Designing a nanobody against the endonuclease VapC

A lysine on one of the target's helices is the hub of this binding site, touched by the starting nanobody's CDR1 loop, CDR3 loop and framework. The target is the tRNA(fMet)-specific endonuclease VapC from Thermaceae. All structures and binding outcomes here are computed, and none is measured.

Target sequence: MKIVLDTNVLIAALLKKGKAYRLVVTFGLEKERFEIVTAIEQLNELKRVLREKFPGVLSPQEIGHFISLFRQAAILVRPTQGVKASPDPDDDIILAIAVASKADYLVSGDKNHLLQLKKINSTKIVSLSWLLKKIAPYGR

Starting nanobody: EVQLVESGGGLVQPGRSLTLSCAASGFTVSSYDMGWYRQAPGKQRELVAAILDGLTFYADSVKGRFTISRDNAKNSIYLQMNSLRPEDTALYYCAAGKSGKSKLYWGQGTQVTVSS

This is the structural model for those sequences.
């Protein structure tokens, strides 16, 4: 099962030990219940967001450590060119990763655009809570 | 166009409280990451508090004293500042950005001065 994790899901996982942390770190990286898909463009975006929006929250060493672990565990793809399936062009890169990888799911909290789209090609766009219930129906 | 307007700053005595408000237009506050930043004279701008997808974050210097909140009906965010200290003196900015993106839109700022 291949899953694309929206950048804000990754950020949320780093900021608090909640649902995003359980999905990304506990079930994704540690328990390996699914294959994580990403691209260099997403990793660079994550680094910029942590540096620019959340200065002082994580040290440069902590950011680098997480990026290194995430990159080692994830499948890297080149985003499909020209994907424009959302009214928000800022969604283009995450959708392009889903298309390029033929991911089963794209996990997002974006109720305005991505979740409203519901799918792109064969990739279903789902919430954190929905996917957690699918992969850990009994909380584990 | 994205616009952010802060209000509620002023001069207060140490130990007192203030509430800052940020009215947003051109986007829905529930759809953006929102935060409060401050810049004291001669210092770099720092993050004070943020709301990210229902999560709240606070700088260590303000934890337990400041509370960020969001009112979707008024398309606004707030910063409740309790037990104010002279070192809280700064220009306070509201900022907004799309989820997962580094670009921030800034308000003009509201001055908070904590002094005897």
């Amino acid at each position: 099962m291949k899953i694309v994790l929206d950048t804000n899901v990754l950020i949320a996982a780093l900021l608090k030990k909640g649902k995003a942390y359980r999905l990304v770190v506990t079930f994704g990286l540690e328990k390996e219940r699914f294959e994580i898909v990403t691209a260099i463009e997403q990793l660079n975006e994550l680094k910029r967001v942590l540096r620019e929006k959340f200065p002082g929250v994580l040290s440069p060493q902590e950011i680098g450590h997480f990026i290194s672990l995430f990159r080692q565990a994830a499948i890297l793809v080149r985003p499909t060119q020209g994907v424009k399936a959302s009214p928000d062009p800022d969604d283009d890169i995450i959708l392009a990763i889903a298309v390029a990888s033929k991911a089963d799911y794209l996990v997002s909290g974006d109720k305005n655009h991505l979740l409203q789209l519901k799918k792109i090609n064969s990739t279903k766009i789902v919430s954190l809570s929905w996917l957690l219930k699918k992969i850990a129906p009994y909380g584990r | 166009e994205v616009q952010l307007v802060e209000s509620g700053g002023g001069l207060v005595q140490p130990g007192r409280s203030l509430t800052l408000s940020c009215a947003a237009s051109g986007f829905t506050v529930s759809s953006y990451d929102m935060g409060w930043y401050r810049q004291a004279p001669g210092k770099q701008r720092e993050l004070v508090a943020a709301i990210l997808d229902g999560l709240t974050f606070y700088a260590d210097s303000v934890k337990g004293r400041f509370t960020i909140s969001r009112d979707n009906a008024k398309n606004s965010i707030y910063l409740q500042m309790n037990s104010l200290r002279p070192e809280d003196t700064a220009l306070y900015y509201c900022a907004a950005g799309k989820s997962g993106k580094s670009k921030l839109y800034w308000g003009q700022g509201t001055q908070v001065t904590v002094s005897s």

Residues are numbered sequentially along each chain, without an antibody scheme, which makes that lysine target Lys53.

1. Q: Could Ser31→Asn/Gly54→Asp give the binder a tighter hold? Binder Ser31 in CDR1 grazes target Asn112, while Gly54 in CDR2 has no steady partner. A: Yes, a tighter hold is predicted, and both substitutions are kept. Asn31 lies against target Asn112 and hydrogen-bonds to it, and binder Leu52 and Leu55 reach target Leu15. Asp54 has no steady contact in this mutant, so Asn31's longer reach may matter more, though neither substitution is tested alone.

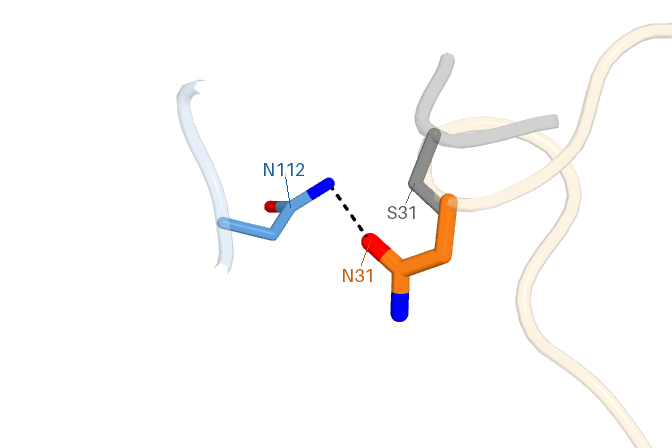
Ser31→Asn beside target Asn112, with the old side chain gray, the new one orange and the target blue. Dashes in these pictures mark polar contacts in a single prediction; the description keeps to bonds found in a majority of the models.

2. Q: Is Asp53→Ser/Lys101→Ser bad news for binding? Binder Asp53 in CDR2 rests on target Gly109. Lys101 in CDR3 forms a salt bridge with target Glu45 and hydrogen bonds with target Lys53 and Asp90. A: Yes, predicted binding is weaker, and the mutant is dropped. Ser101 keeps only its backbone bond to target Lys53, Ser53 just brushes target Lys111, and binder Asn31 loses target Asn112. Removing a positive charge from an acidic patch probably contributes.

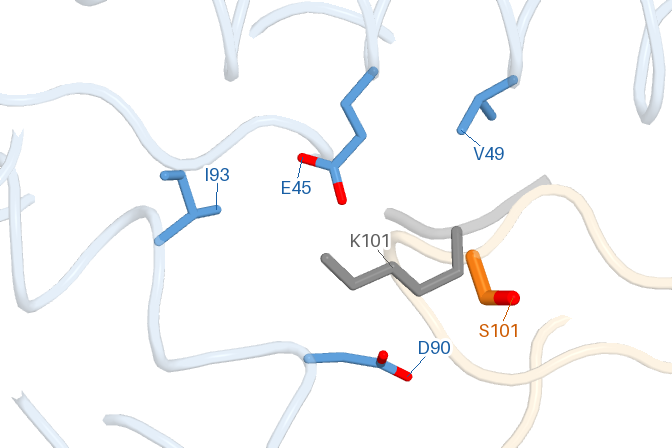
Lys101→Ser with target Glu45, Val49, Asp90 and Ile93.

3. Q: Is Leu104→Val worse at binding than the best design so far? Leu104 in CDR3 leans on target Lys53. A: Yes, it is predicted to be far worse and is discarded. Valine still touches that lysine, but contacts vanish elsewhere, including binder Gly100's backbone bond to target Asn8. The shorter, branched side chain may shift the loop, although the local contacts do not explain so large a loss.

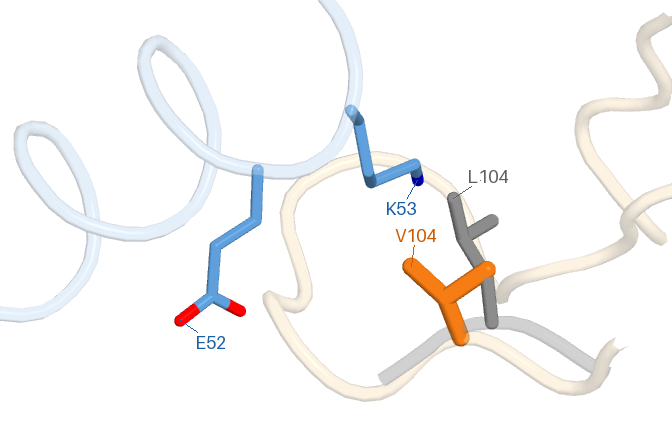
Leu104→Val with target Glu52 and Lys53.

4. Q: How does Lys98→Glu affect binding strength? Lys98 in CDR3 forms salt bridges with target Asp88 and Asp90, and its backbone bonds to target Lys53. A: Computed strength decreases, so the lysine stays. The backbone bond survives, but Glu98 places a negative charge near target Asp88, which likely repels it. Binder Lys101 also trades target Glu45 for Asp88.

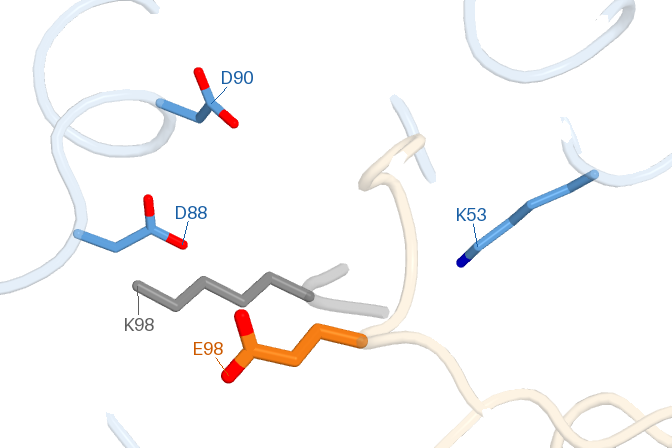
Lys98→Glu with target Lys53, Asp88 and Asp90.

5. Q: Could Asn31→Tyr tighten the hold? Binder Asn31 touches and hydrogen-bonds to target Asn112. A: Yes, the modelled hold is tighter, and Tyr31 is carried forward. It lies against target Asn112 without the hydrogen bond, suggesting that a broad contact surface is worth more here than that bond.

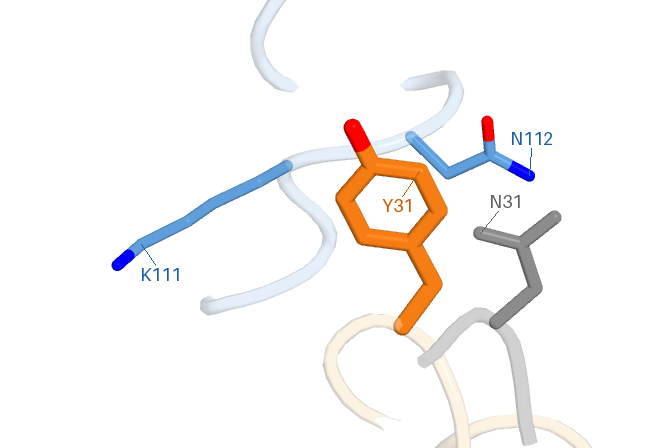
Asn31→Tyr with target Lys111 and Asn112.

6. Q: Is Tyr31→Gln/Asp33→Ser bad news for binding? In CDR1, Tyr31 covers target Asn112, while Asp33 hydrogen-bonds to target Asn8 and forms a salt bridge with target Lys53. A: Yes, the prediction is very bad news, and neither is kept. The binder cannot be placed reliably, so its new contacts are unknown. Losing the charge partner of target Lys53 is one plausible cause.

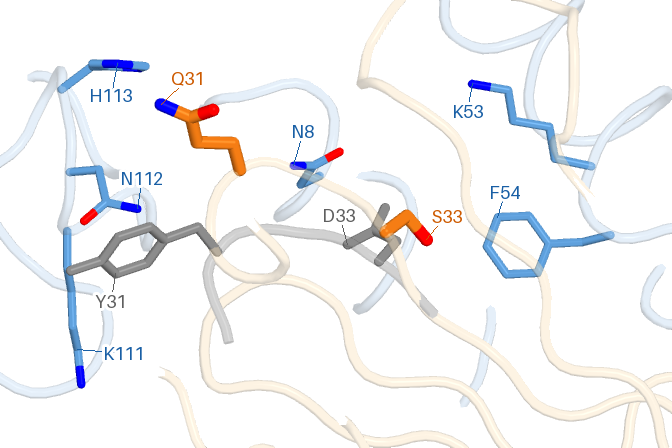
Tyr31→Gln/Asp33→Ser with target Asn8, Lys53, Phe54 and Asn112.

7. Q: Does Gly100→Tyr/Lys101→Tyr bind worse than the best design so far? In CDR3, Gly100's backbone bonds to target Asn8, and Lys101 engages target Glu45, Lys53 and Asp90. A: Yes, it is predicted to be far worse and is set aside. No dependable bound arrangement emerges. Two large rings may not fit here, and the lysine's charge is gone too.

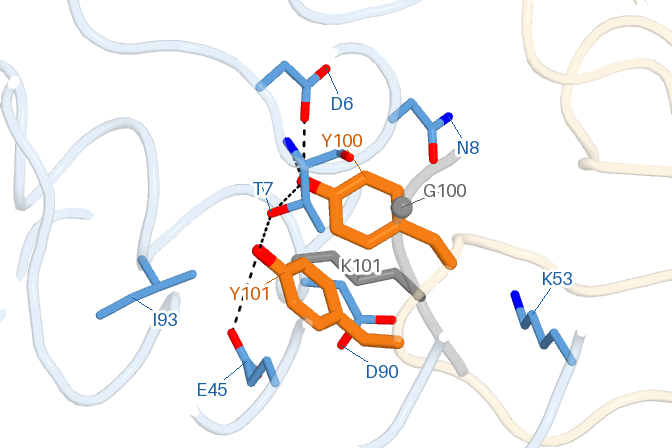
Gly100→Tyr/Lys101→Tyr with target Asn8, Glu45, Lys53 and Asp90.

8. Q: What does Tyr31→Ser/Asp33→Phe do to binding strength? Binder Tyr31 meets target Asn112, and binder Asp33 links target Asn8 and Lys53. A: Predicted strength falls sharply, and the mutant is dropped. Ser31 hardly reaches target Asn112, and binder Lys101 loses its salt bridge to target Glu45. Phe33 sits against target Lys53 and Phe54, but nonpolar contact probably cannot replace a charge pair. Either substitution could contribute.

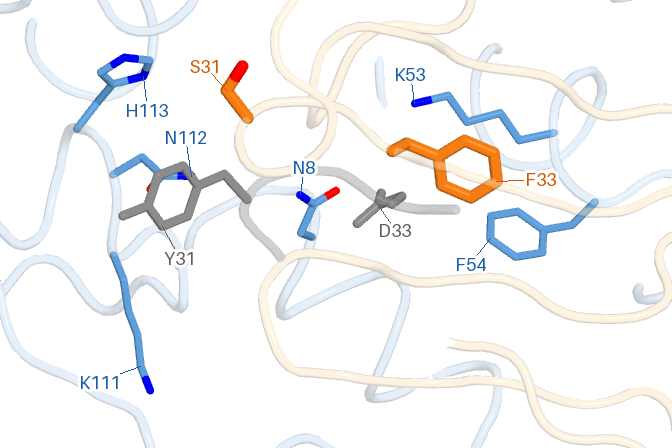
Tyr31→Ser/Asp33→Phe with target Asn8, Lys53, Phe54 and Asn112.

9. Q: Could Thr56→Gln/Lys101→Arg give a firmer grip? Thr56 in CDR2 skims target Lys16, and binder Lys101 contacts target Glu45, Lys53 and Asp90. A: No, a much looser grip is expected, and neither is retained. Gln56 has no steady partner, while Arg101 forms salt bridges with target Asp6, Glu45 and Asp91. Binder Lys98 switches from target Asp90 to Asp91, and binder Ser102 leaves target Val49. Arginine's bulk may disturb the loop, but the contacts do not clearly explain the loss.

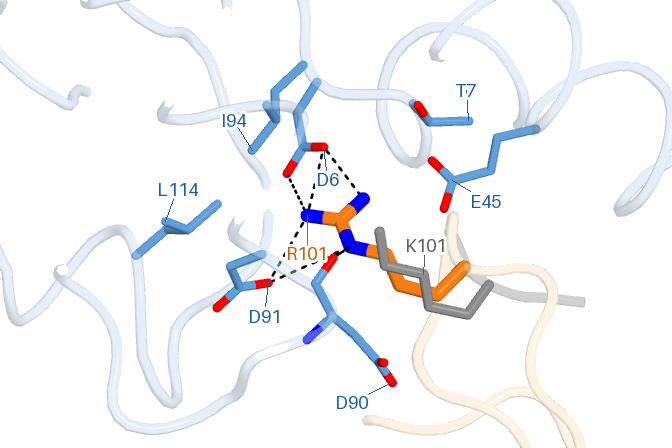
Lys101→Arg with target Asp6, Glu45, Asp90 and Asp91.

10. Q: Does Tyr31→Ser/Ser102→Thr spell trouble for binding? Binder Tyr31 rests on target Asn112, and Ser102 in CDR3 nestles against target Arg48, Val49 and Glu52. A: Yes, computed binding is far weaker, so both are discarded. Thr102 keeps the same neighbours, but Ser31 only grazes target Asn112 and binder Lys101 loses its bond to the backbone of target Asp90. The missing ring, crowding by threonine, or both may be responsible.

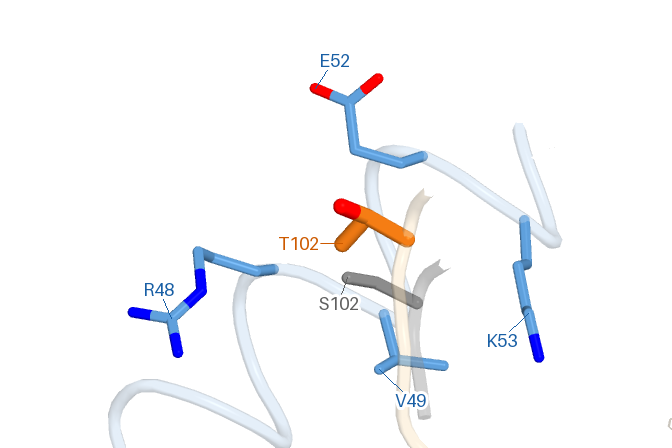
Ser102→Thr with target Arg48, Val49, Glu52 and Lys53.

11. Q: Is Tyr31→Val/Lys98→Trp a poorer binder than the best design so far? Binder Tyr31 touches target Asn112, and binder Lys98 pairs with target Asp88 and Asp90. A: Yes, it is predicted to be much poorer and is not kept. Its position on the target is uncertain. Putting a bulky, neutral ring beside two acids probably hurts, as may shrinking residue 31.

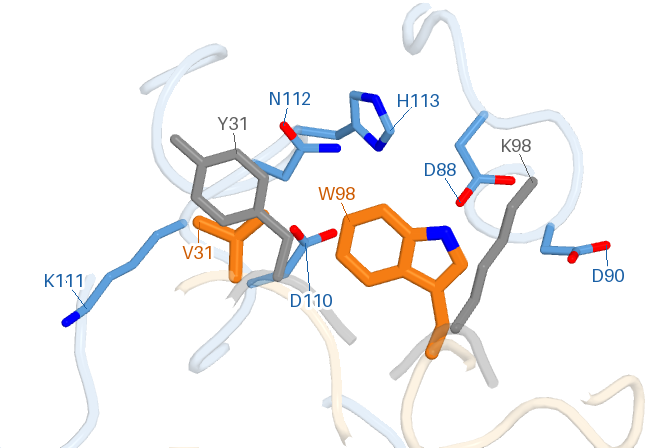
Tyr31→Val/Lys98→Trp with target Asp88, Asp90, Asn112 and His113.

12. Q: What is the impact of Gly97→Ser/Ser102→Ala on binding strength? Gly97 in CDR3 scarcely meets target Lys53, and binder Ser102 sits against target Arg48, Val49 and Glu52. A: Predicted strength increases, and both join the best design so far. Ser97 touches and hydrogen-bonds to target Lys53, although binder Lys98 loses its backbone bond there. Ala102 keeps serine's neighbours, and binder Ser30 gains a backbone bond to target Asn112. Ser97's new bond may help, but its effect cannot be separated from alanine's.

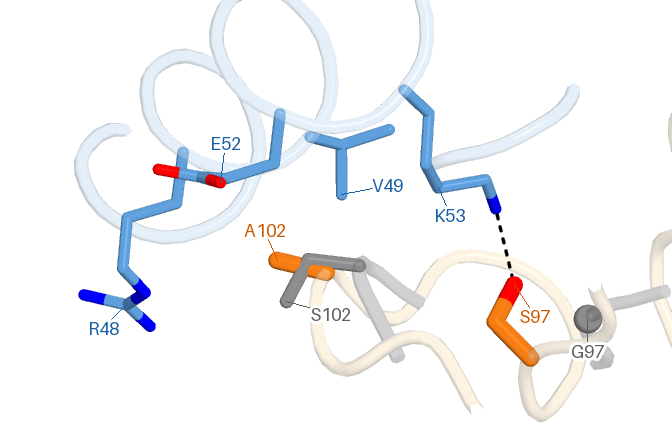
Gly97→Ser/Ser102→Ala with target Arg48, Val49, Glu52 and Lys53.

13. Q: Could Ser97→Arg strengthen the hold? Binder Ser97 hydrogen-bonds to target Lys53. A: No, the predicted hold is far looser, and serine stays. No trustworthy complex results. A long, positive side chain likely crowds and repels the target lysine.

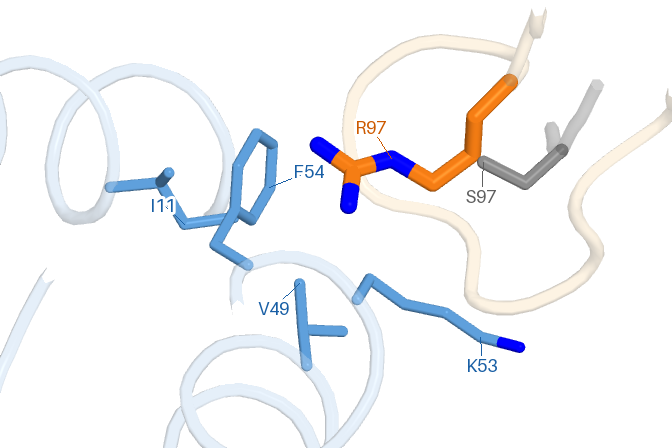
Ser97→Arg with target Ile11, Val49, Lys53 and Phe54.

14. Q: Is Leu104→Pro bad news for binding? Binder Leu104 lies along target Lys53. A: Yes, modelled binding is much weaker, and leucine stays. Pro104 loses the lysine and merely brushes target Glu52, which binder Ala102 no longer rests on. Since valine also fares badly, leucine's length and shape probably support this loop.

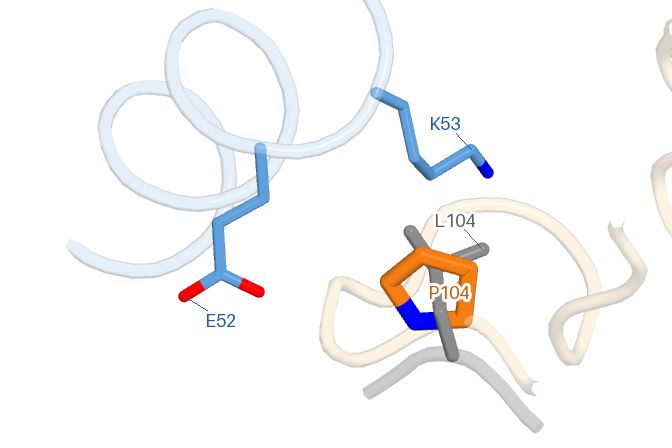
Leu104→Pro with target Glu52 and Lys53.

15. Q: Is Asp53→Tyr/Leu55→Glu worse at binding than the best design so far? In CDR2, Asp53 meets target Gly109, and Leu55 covers target Ala12, Leu15 and Lys16. A: Yes, it is predicted to be far worse and is dropped. Tyr53 adds contacts with target Asn8 and Val9, but Glu55 makes only glancing ones, and binder Phe57 leaves target Val57. Replacing leucine with a charge on a largely nonpolar patch may be the cause, though tyrosine could also displace the loop.

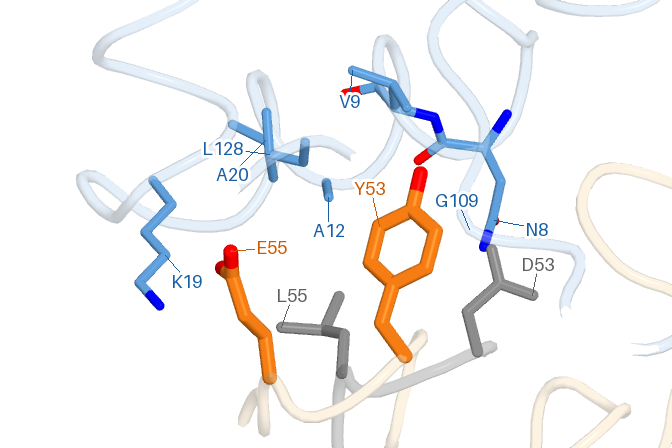
Asp53→Tyr/Leu55→Glu with target Asn8, Val9, Ala12, Lys19 and Gly109.

The best design overall is mutant 12, predicted to bind far better than the start, with a confidently modelled interface. It carries Ser31→Tyr/Gly54→Asp/Gly97→Ser/Ser102→Ala, and its Asp54 forms a salt bridge with target Lys111.

Final nanobody: EVQLVESGGGLVQPGRSLTLSCAASGFTVSYYDMGWYRQAPGKQRELVAAILDDLTFYADSVKGRFTISRDNAKNSIYLQMNSLRPEDTALYYCAASKSGKAKLYWGQGTQVTVSS

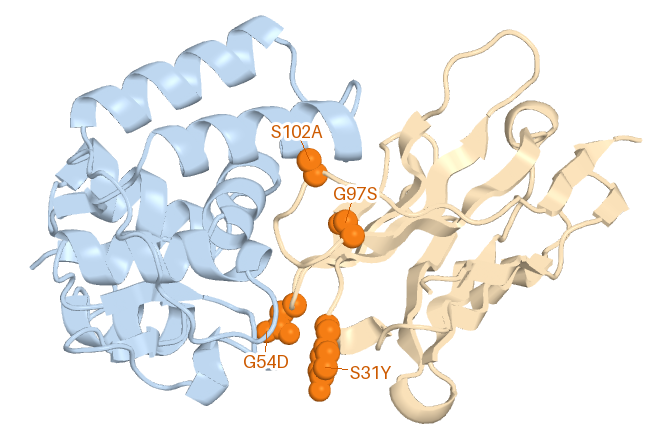
The final complex, with the target pale blue, the binder pale orange and side chains that differ from the start as orange spheres.

The predictions favor a binder that surrounds target Lys53 with an acid at position 33, a small hydrogen-bonding residue at 97 and leucine at 104. They favor binder lysines at 98 and 101, facing target Asp88, Glu45 and Asp90, and tyrosine at 31 against target Asn112. Small residues at binder 100 and 102 and a nonpolar one at 55 also appear suitable, though the evidence for these, as for 33 and 101, comes from paired substitutions. The predictions argue against an acid at 98, arginine at 97, and valine or proline at 104, and they caution against adding bulk to CDR3, even when it brings extra salt bridges.